Reading a minibinder's interface with a ribonucleotide reductase

The starting design is a 67-residue, three-helix minibinder that lays its first and third helices against a largely helical surface. Its target is the ribonucleoside-diphosphate reductase alpha chain/ribonucleoside-triphosphate reductase from Alkalibacterium, possibly just one domain of it. All structures and binding effects here are computed, and none has been tested experimentally.

Target sequence: MTGVGFKATKKTLRNLTDIRTNTTLLHSEYKPVPVEKRLENTKVVKMENGYAKIYVGDSKEGWVESLAEYLNLLTKVENEDIHTIKISYNSVRPEGERLKTFGGTASGPAPLQEMFAGIDNVLKNKVDPYLDPIETDDKGYGSVRPVHILDIGNLIGANVVVGGKRIF

Starting binder: SRKYTEEDRRVRILAIIFLKRIGNGEKLSDEEVELIKEMAEYAEKNNLPGIAAFLYSMLEYYKKKRQ

Binder Ile13, Ile16 and Ile51 lie along the target stretch from Ile149 to Gly157, where binder Arg12 hydrogen-bonds to target Asn154. Binder Leu19, Phe54 and Tyr61 face the target helix bearing Val64, Leu67 and Ala68.

Each variant is compared with the parent, the best design so far. Residues belong to the binder unless marked as the target's.

1. What do Tyr4Glu, Ile16Gly, Leu19Lys and Glu32Gln do together? They are predicted to impair binding severely, leaving no reliable pose. In the parent, Ile16 nestles against target Ile149, Ile152 and Ile156, and Leu19 against target Leu67 and Ala68. Glycine probably leaves a cavity, while lysine brings charge to a nonpolar patch. Loop residue Tyr4's hydrogen bond to target Asn154 is also at stake; Glu32, on helix 2, has no steady partner.

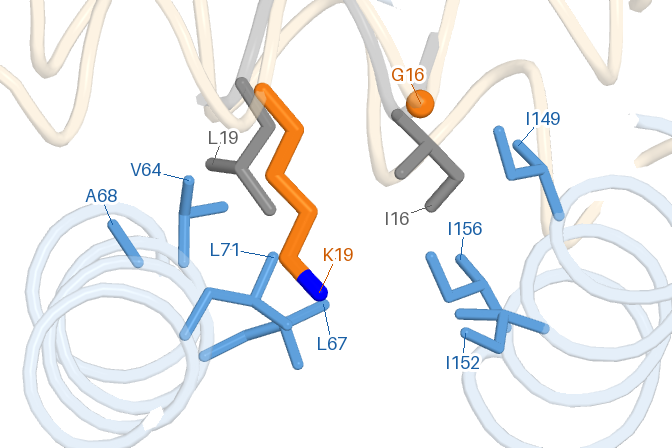
Leu19Lys and Ile16Gly on the parent's pose near target Leu67, Ala68, Ile149 and Ile156, with old side chains gray, new ones orange and target residues blue. The close-ups each come from a single predicted structure, whose polar contacts are dashed; only those that persist from model to model count as bonds in the text.

2. How does Arg12Lys fare with Phe54Leu? Predicted affinity is far lower, and the binder cannot be placed confidently. Lysine keeps the charge but lacks the broad guanidinium group of Arg12, which bonds to target Asn154. Leucine may underfill the space Phe54 occupies among target Trp63, Val64, Leu67 and Ile156.

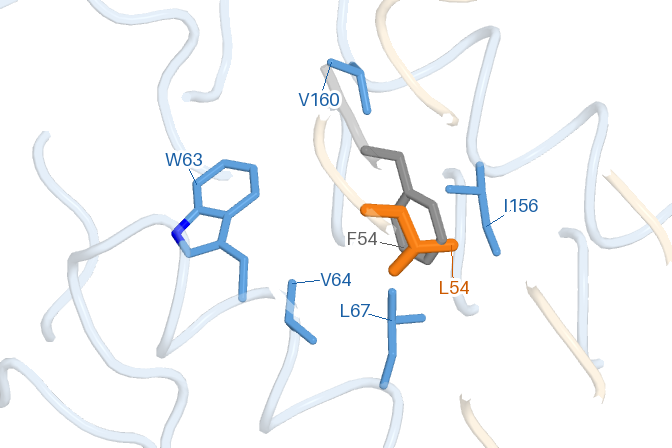
Phe54Leu beside target Trp63, Val64, Leu67 and Ile156.

3. What about Phe54Ile with Ser57Gln? This pair is predicted to be very damaging, with no dependable pose. Branched isoleucine may not reproduce the flat ring's fit against target Val64 and Leu67, and glutamine adds bulk where Ser57 meets target Lys60.

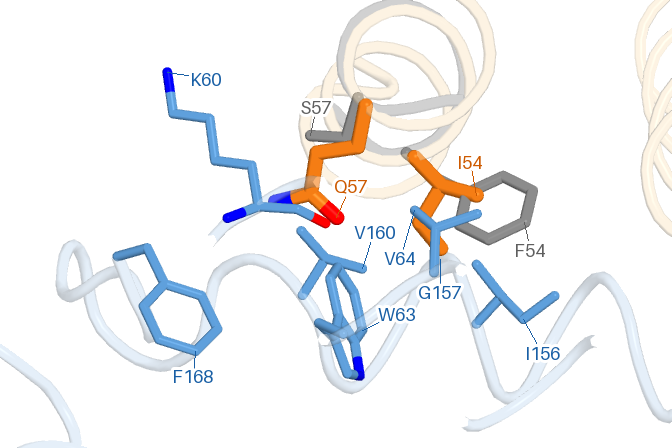
Phe54Ile and Ser57Gln on the parent's pose, near target Lys60, Trp63, Val64 and Ile156.

4. What follows from Arg12Thr and Gly50Tyr? Predicted affinity falls sharply. Thr12 touches target Ile149 and Leu150 but makes no bond to target Asn154. On helix 3, Gly50 only grazes the target, whereas tyrosine presses against target Asn154, Gly157 and Ala158. The binder shifts, and Ile13 and Ile16 lose some contacts, suggesting that the ring may wedge it out of place.

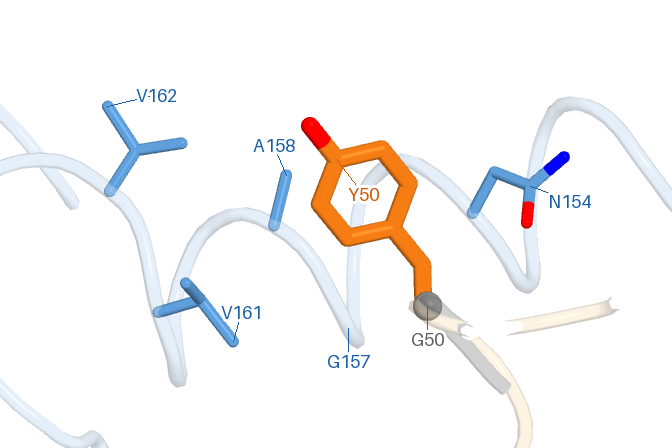
Gly50Tyr near target Asn154, Gly157 and Ala158, with the parent laid onto the new pose.

5. Where do Arg12His, Arg21Asn, Met39Tyr and Ala53Ser lead? The variant is predicted to bind much more weakly, and its placement is uncertain. Histidine may be too short to replace Arg12 at target Asn154. In the parent, Arg21 touches target Thr12, Met39 touches target Met1, and Ala53 skims target Val160, so the blame cannot be assigned.

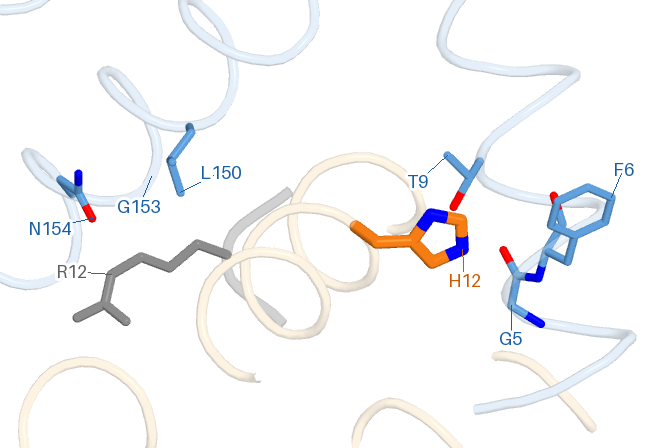
Arg12His on the parent's pose, near target Leu150, Gly153 and Asn154.

6. And Arg12Tyr with Arg21Ser? These helix 1 swaps are predicted to impair binding greatly, and no trustworthy pose emerges. A rigid ring may not follow arginine's path along target Leu150 and Gly153, while serine may fall short of target Thr12. Both remove positive charge.

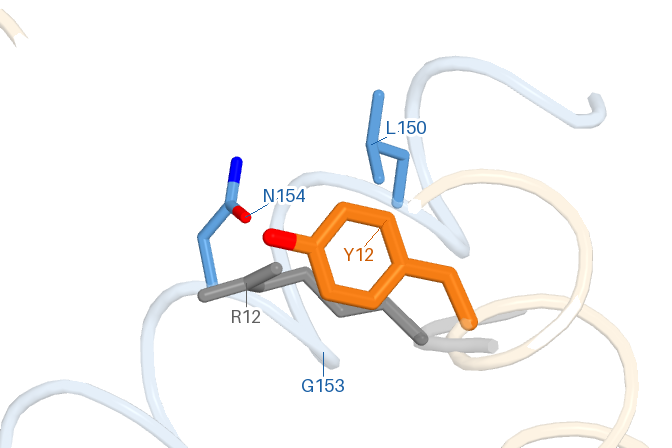
Arg12Tyr on the parent's pose, beside target Leu150, Gly153 and Asn154.

7. What comes of Arg10Thr and Gly50Asn? They are predicted to improve binding, and this variant becomes the parent. Arg10 on helix 1 has no steady partner, but threonine meets target Phe6 and Lys7. Asn50 rests against target Gly157, which glycine only brushes. A modest side chain plausibly fills that gap without crowding, though either swap could supply the gain.

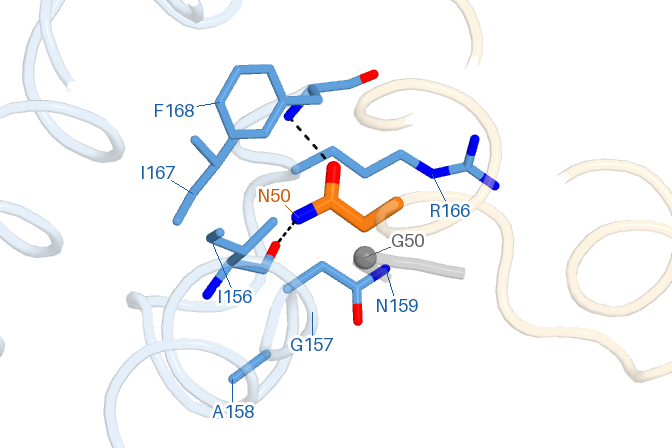
Gly50Asn near target Ile156, Gly157 and Ala158.

8. How do Tyr4Gln, Arg12Gln, Asn50Gly and Ser57Ala perform? Predicted affinity is lower. Gln4 keeps the hydrogen bond to target Asn154, and Gln12 bonds to that residue's backbone, so glutamine may partly substitute at both positions. Ala57 adds contact with target Phe168. However, Gly50 gives up the close fit at target Gly157, and Lys20 loses its contact with target Leu16 and its bond to target Asn72.

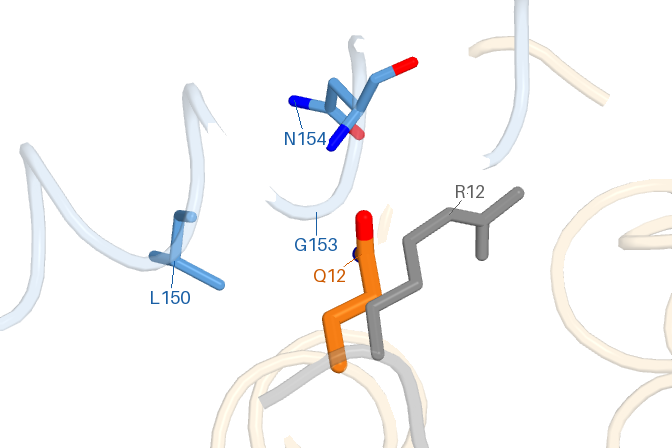
Arg12Gln beside target Leu150, Gly153 and Asn154.

9. What happens with Ile16Phe and Glu38Asp? The pair is predicted to be highly damaging. Phe16 keeps target Ile149 and Ile152 and reaches target Leu71, but loses target Gly153 and Ile156. Nearby Lys20 also loses its hydrogen bonds to target Asn72 and Thr75. Position 38 on helix 2 hardly meets the target either way, so a poorly fitting ring is the likelier cause.

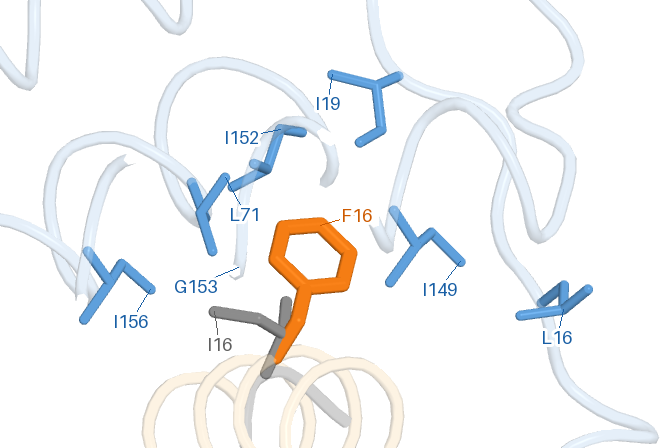
Ile16Phe among target Leu71, Ile149, Ile152, Gly153 and Ile156.

10. What is the effect of Arg21Val and Ile51Val? Predicted affinity is much lower, without a convincing pose. Arg21 only grazes target Asn15 in this parent, while Ile51 sits against target Ile156 and Gly157. Trimming a carbon may loosen that fit, and valine is also less favorable in helices than arginine.

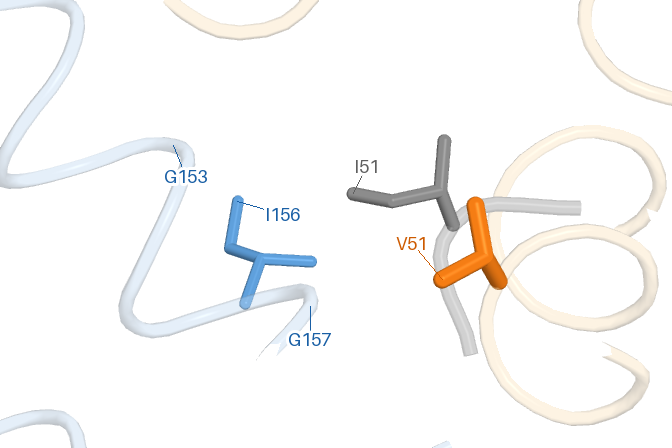
Ile51Val on the parent's pose, near target Gly153, Ile156 and Gly157.

11. How do Arg12Lys, Ile17Leu, Arg21His and Glu60Gln combine? They are predicted to impair binding heavily, and the pose is unresolved. Lysine again replaces the arginine at target Asn154, and leucine reshapes Ile17's contact with target Thr12 and Leu13. Arg21 is peripheral. Glutamine should ease Glu60's repulsion with target Glu61, but any benefit is hidden.

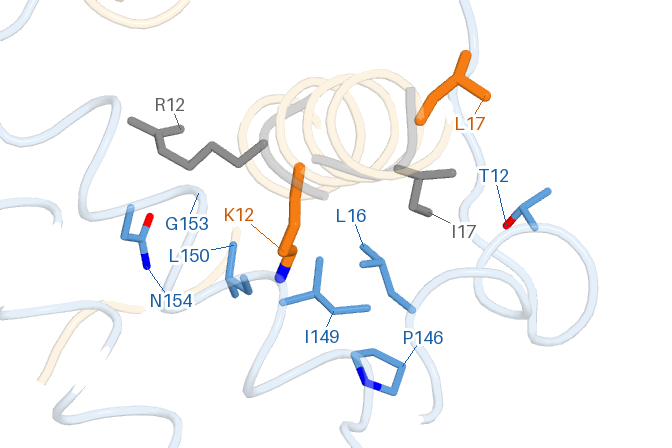
Arg12Lys and Ile17Leu on the parent's pose, near target Thr12, Leu16, Leu150 and Asn154.

12. What do Phe54Tyr and Met58Trp bring? Predicted affinity drops steeply, with no credible placement. Both helix 3 residues lean on target Val64 in the parent. Tyrosine's hydroxyl may lack a partner in this nonpolar site, and tryptophan may crowd it.

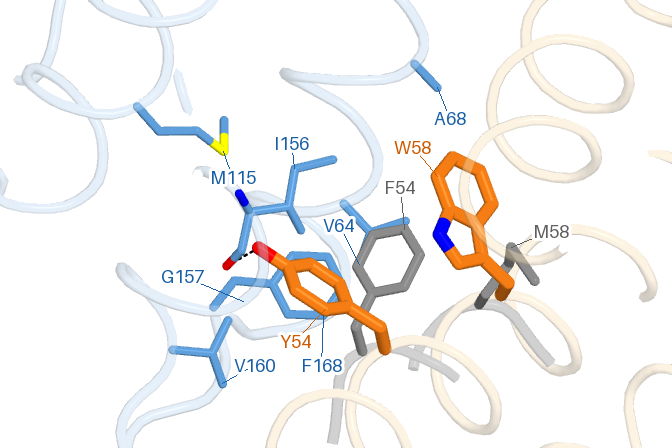
Phe54Tyr and Met58Trp near target Val64, Ala68, Ile156 and Phe168.

13. What about Arg12Asn, Arg21Tyr, Met58Trp and Tyr61Arg? The set is predicted to be severely damaging and yields no reliable pose. Asparagine shortens position 12's reach toward target Asn154, tryptophan again adds bulk by target Val64, and arginine removes the ring covering target Val64, Glu65 and Ala68. Tyr21's part is unclear.

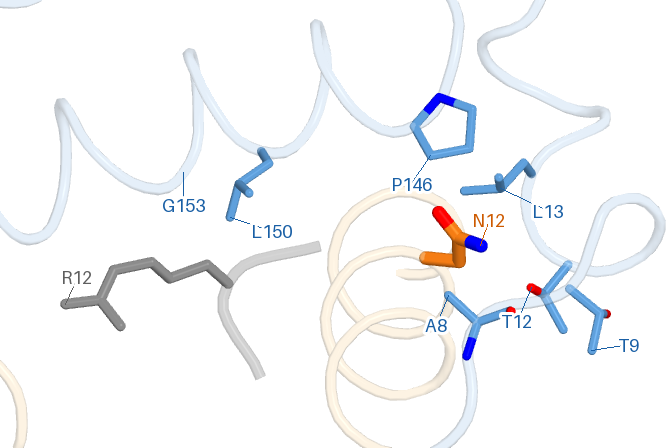
Arg12Asn on the parent's pose, near target Thr9, Leu150 and Gly153.

14. How does a variant with Ile13Leu, Lys20Gln, Tyr61Thr and Lys64Glu fare? Its predicted affinity is far lower and its pose uncertain. The swaps alter Ile13's fit against target Ile149 and Leu150, replace Lys20's bonding tip at target Asn72 and Thr75, and remove Tyr61's ring. Glu64 would also turn a salt bridge with target Glu40 into likely repulsion.

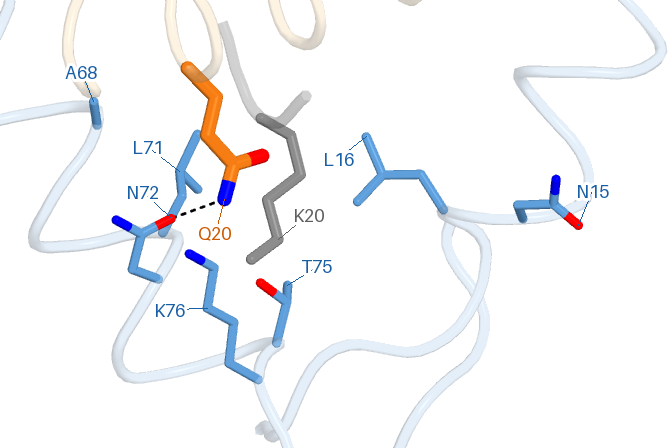
Lys20Gln near target Leu16, Asn72 and Thr75.

15. What results from Arg9Lys, Ser57Ala, Glu60Lys and Lys64Arg? The combination is predicted to be advantageous and becomes the parent. Lys9 keeps arginine's contact with target Leu150, and helix-friendly Ala57 adds target Val64. Binder Lys60 scarcely touches target Glu61, but the like-charge pairing is gone. Position 64's salt bridge moves from target Glu40 to target Glu65. Better charge matching may explain the gain, which comes despite Lys20 losing its hydrogen bonds.

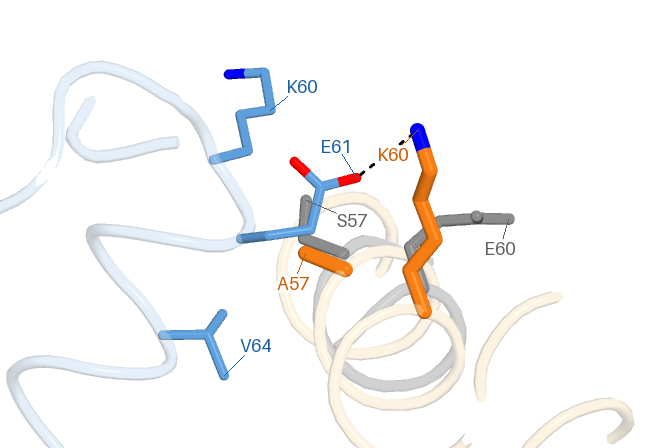
Ser57Ala and Glu60Lys beside target Lys60, Glu61 and Val64.

16. What do Leu14Asn, Leu35Asn, Glu38Met and Phe54Leu do? They are predicted to impair binding drastically, leaving the placement unsettled. Polar asparagines replace leucines touching target Thr12 and Phe6, perhaps weakening the binder's own fold too. Position 54 again loses its ring beside target Val64 and Leu67, while Glu38 is marginal to the interface.

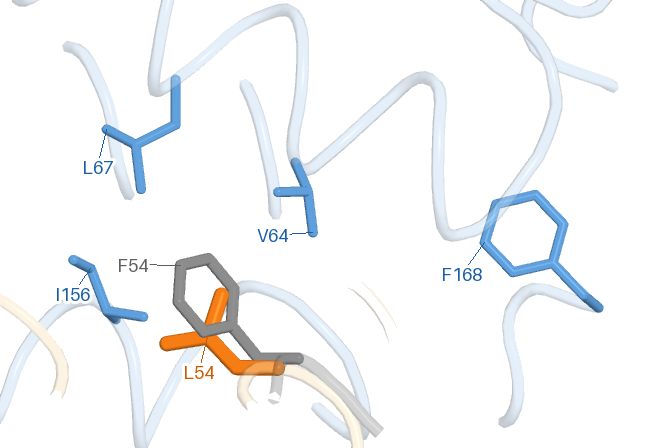
Phe54Leu near target Val64, Leu67, Ile156 and Phe168.

17. Where do Val11Leu, Ile16Thr, Asn24Leu and Asn50Asp lead? Predicted affinity is greatly reduced, with no firm pose. Threonine makes position 16 smaller and more polar among the target's isoleucines, and aspartate puts a charge against target Gly157. Changes to Val11's contact with target Phe6 and Asn24's with target Lys76 may also contribute.

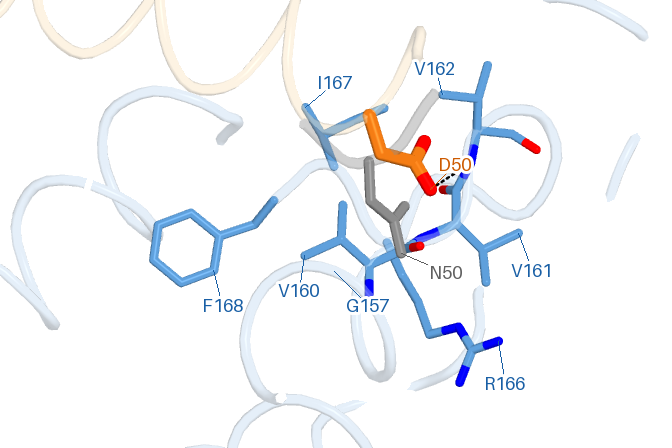
Asn50Asp near target Gly157, Val160 and Arg166.

18. What about Leu35Ile with Ala53Gly? The pair is predicted to be tolerated, with essentially unchanged affinity, and the parent stays. Ile35 gives up leucine's contact with target Phe6 and only skims target Gly5. Position 53 has no steady partner before or after. Lys20 regains its hydrogen bonds while Ile17, Asn24 and Ala57 lose contacts, so these changes may offset each other.

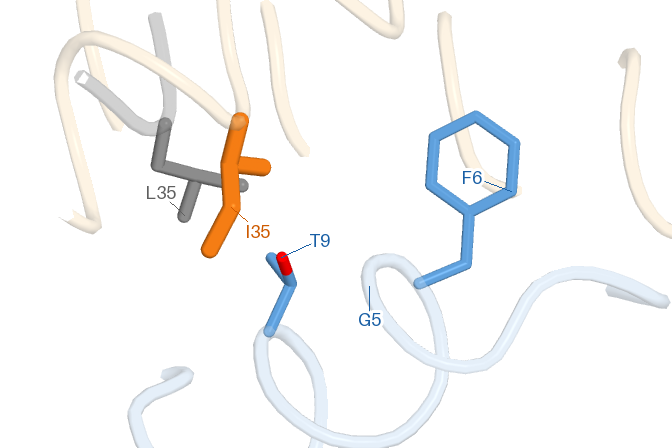
Leu35Ile near target Gly5, Phe6 and Thr9.

The best design is variant 15, carrying Arg9Lys, Arg10Thr, Gly50Asn, Ser57Ala, Glu60Lys and Lys64Arg. Its predicted affinity is far higher than the starting design's, and its interface is modeled with confidence.

Final binder: SRKYTEEDKTVRILAIIFLKRIGNGEKLSDEEVELIKEMAEYAEKNNLPNIAAFLYAMLKYYKRKRQ

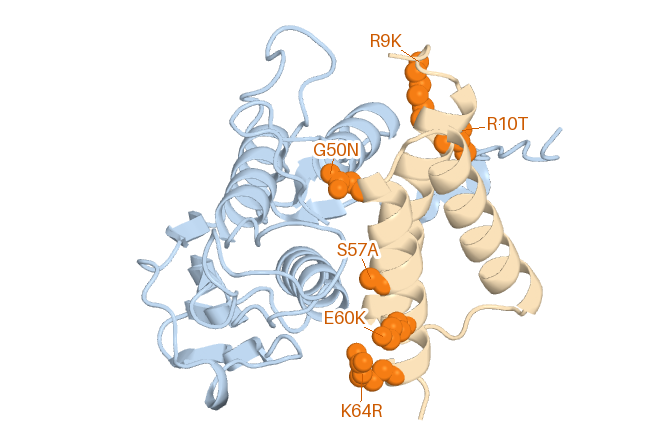
The final complex, with the target pale blue, the binder pale orange and side chains that differ from the start as orange spheres.

What does this target want from a binder? Since the swaps always come in groups, each preference is an inference. The predictions favor a closely fitted nonpolar center: Ile16 and Ile51 against the target surface around Ile156, supported by Ile13, Ile17 and Leu19, with Phe54 over target Val64 and Leu67. They favor arginine at position 12, lying along target Leu150 and bonding to target Asn154.

Around that center, they favor a modest, neutral side chain at 50, a small one at 57, the ring of Tyr61, and positive charges at 60 and 64 near the target's glutamates. They disfavor replacing Arg12, Ile16 or Phe54, even with similar residues, adding bulk at 50 or 58, and placing acids near target Glu61.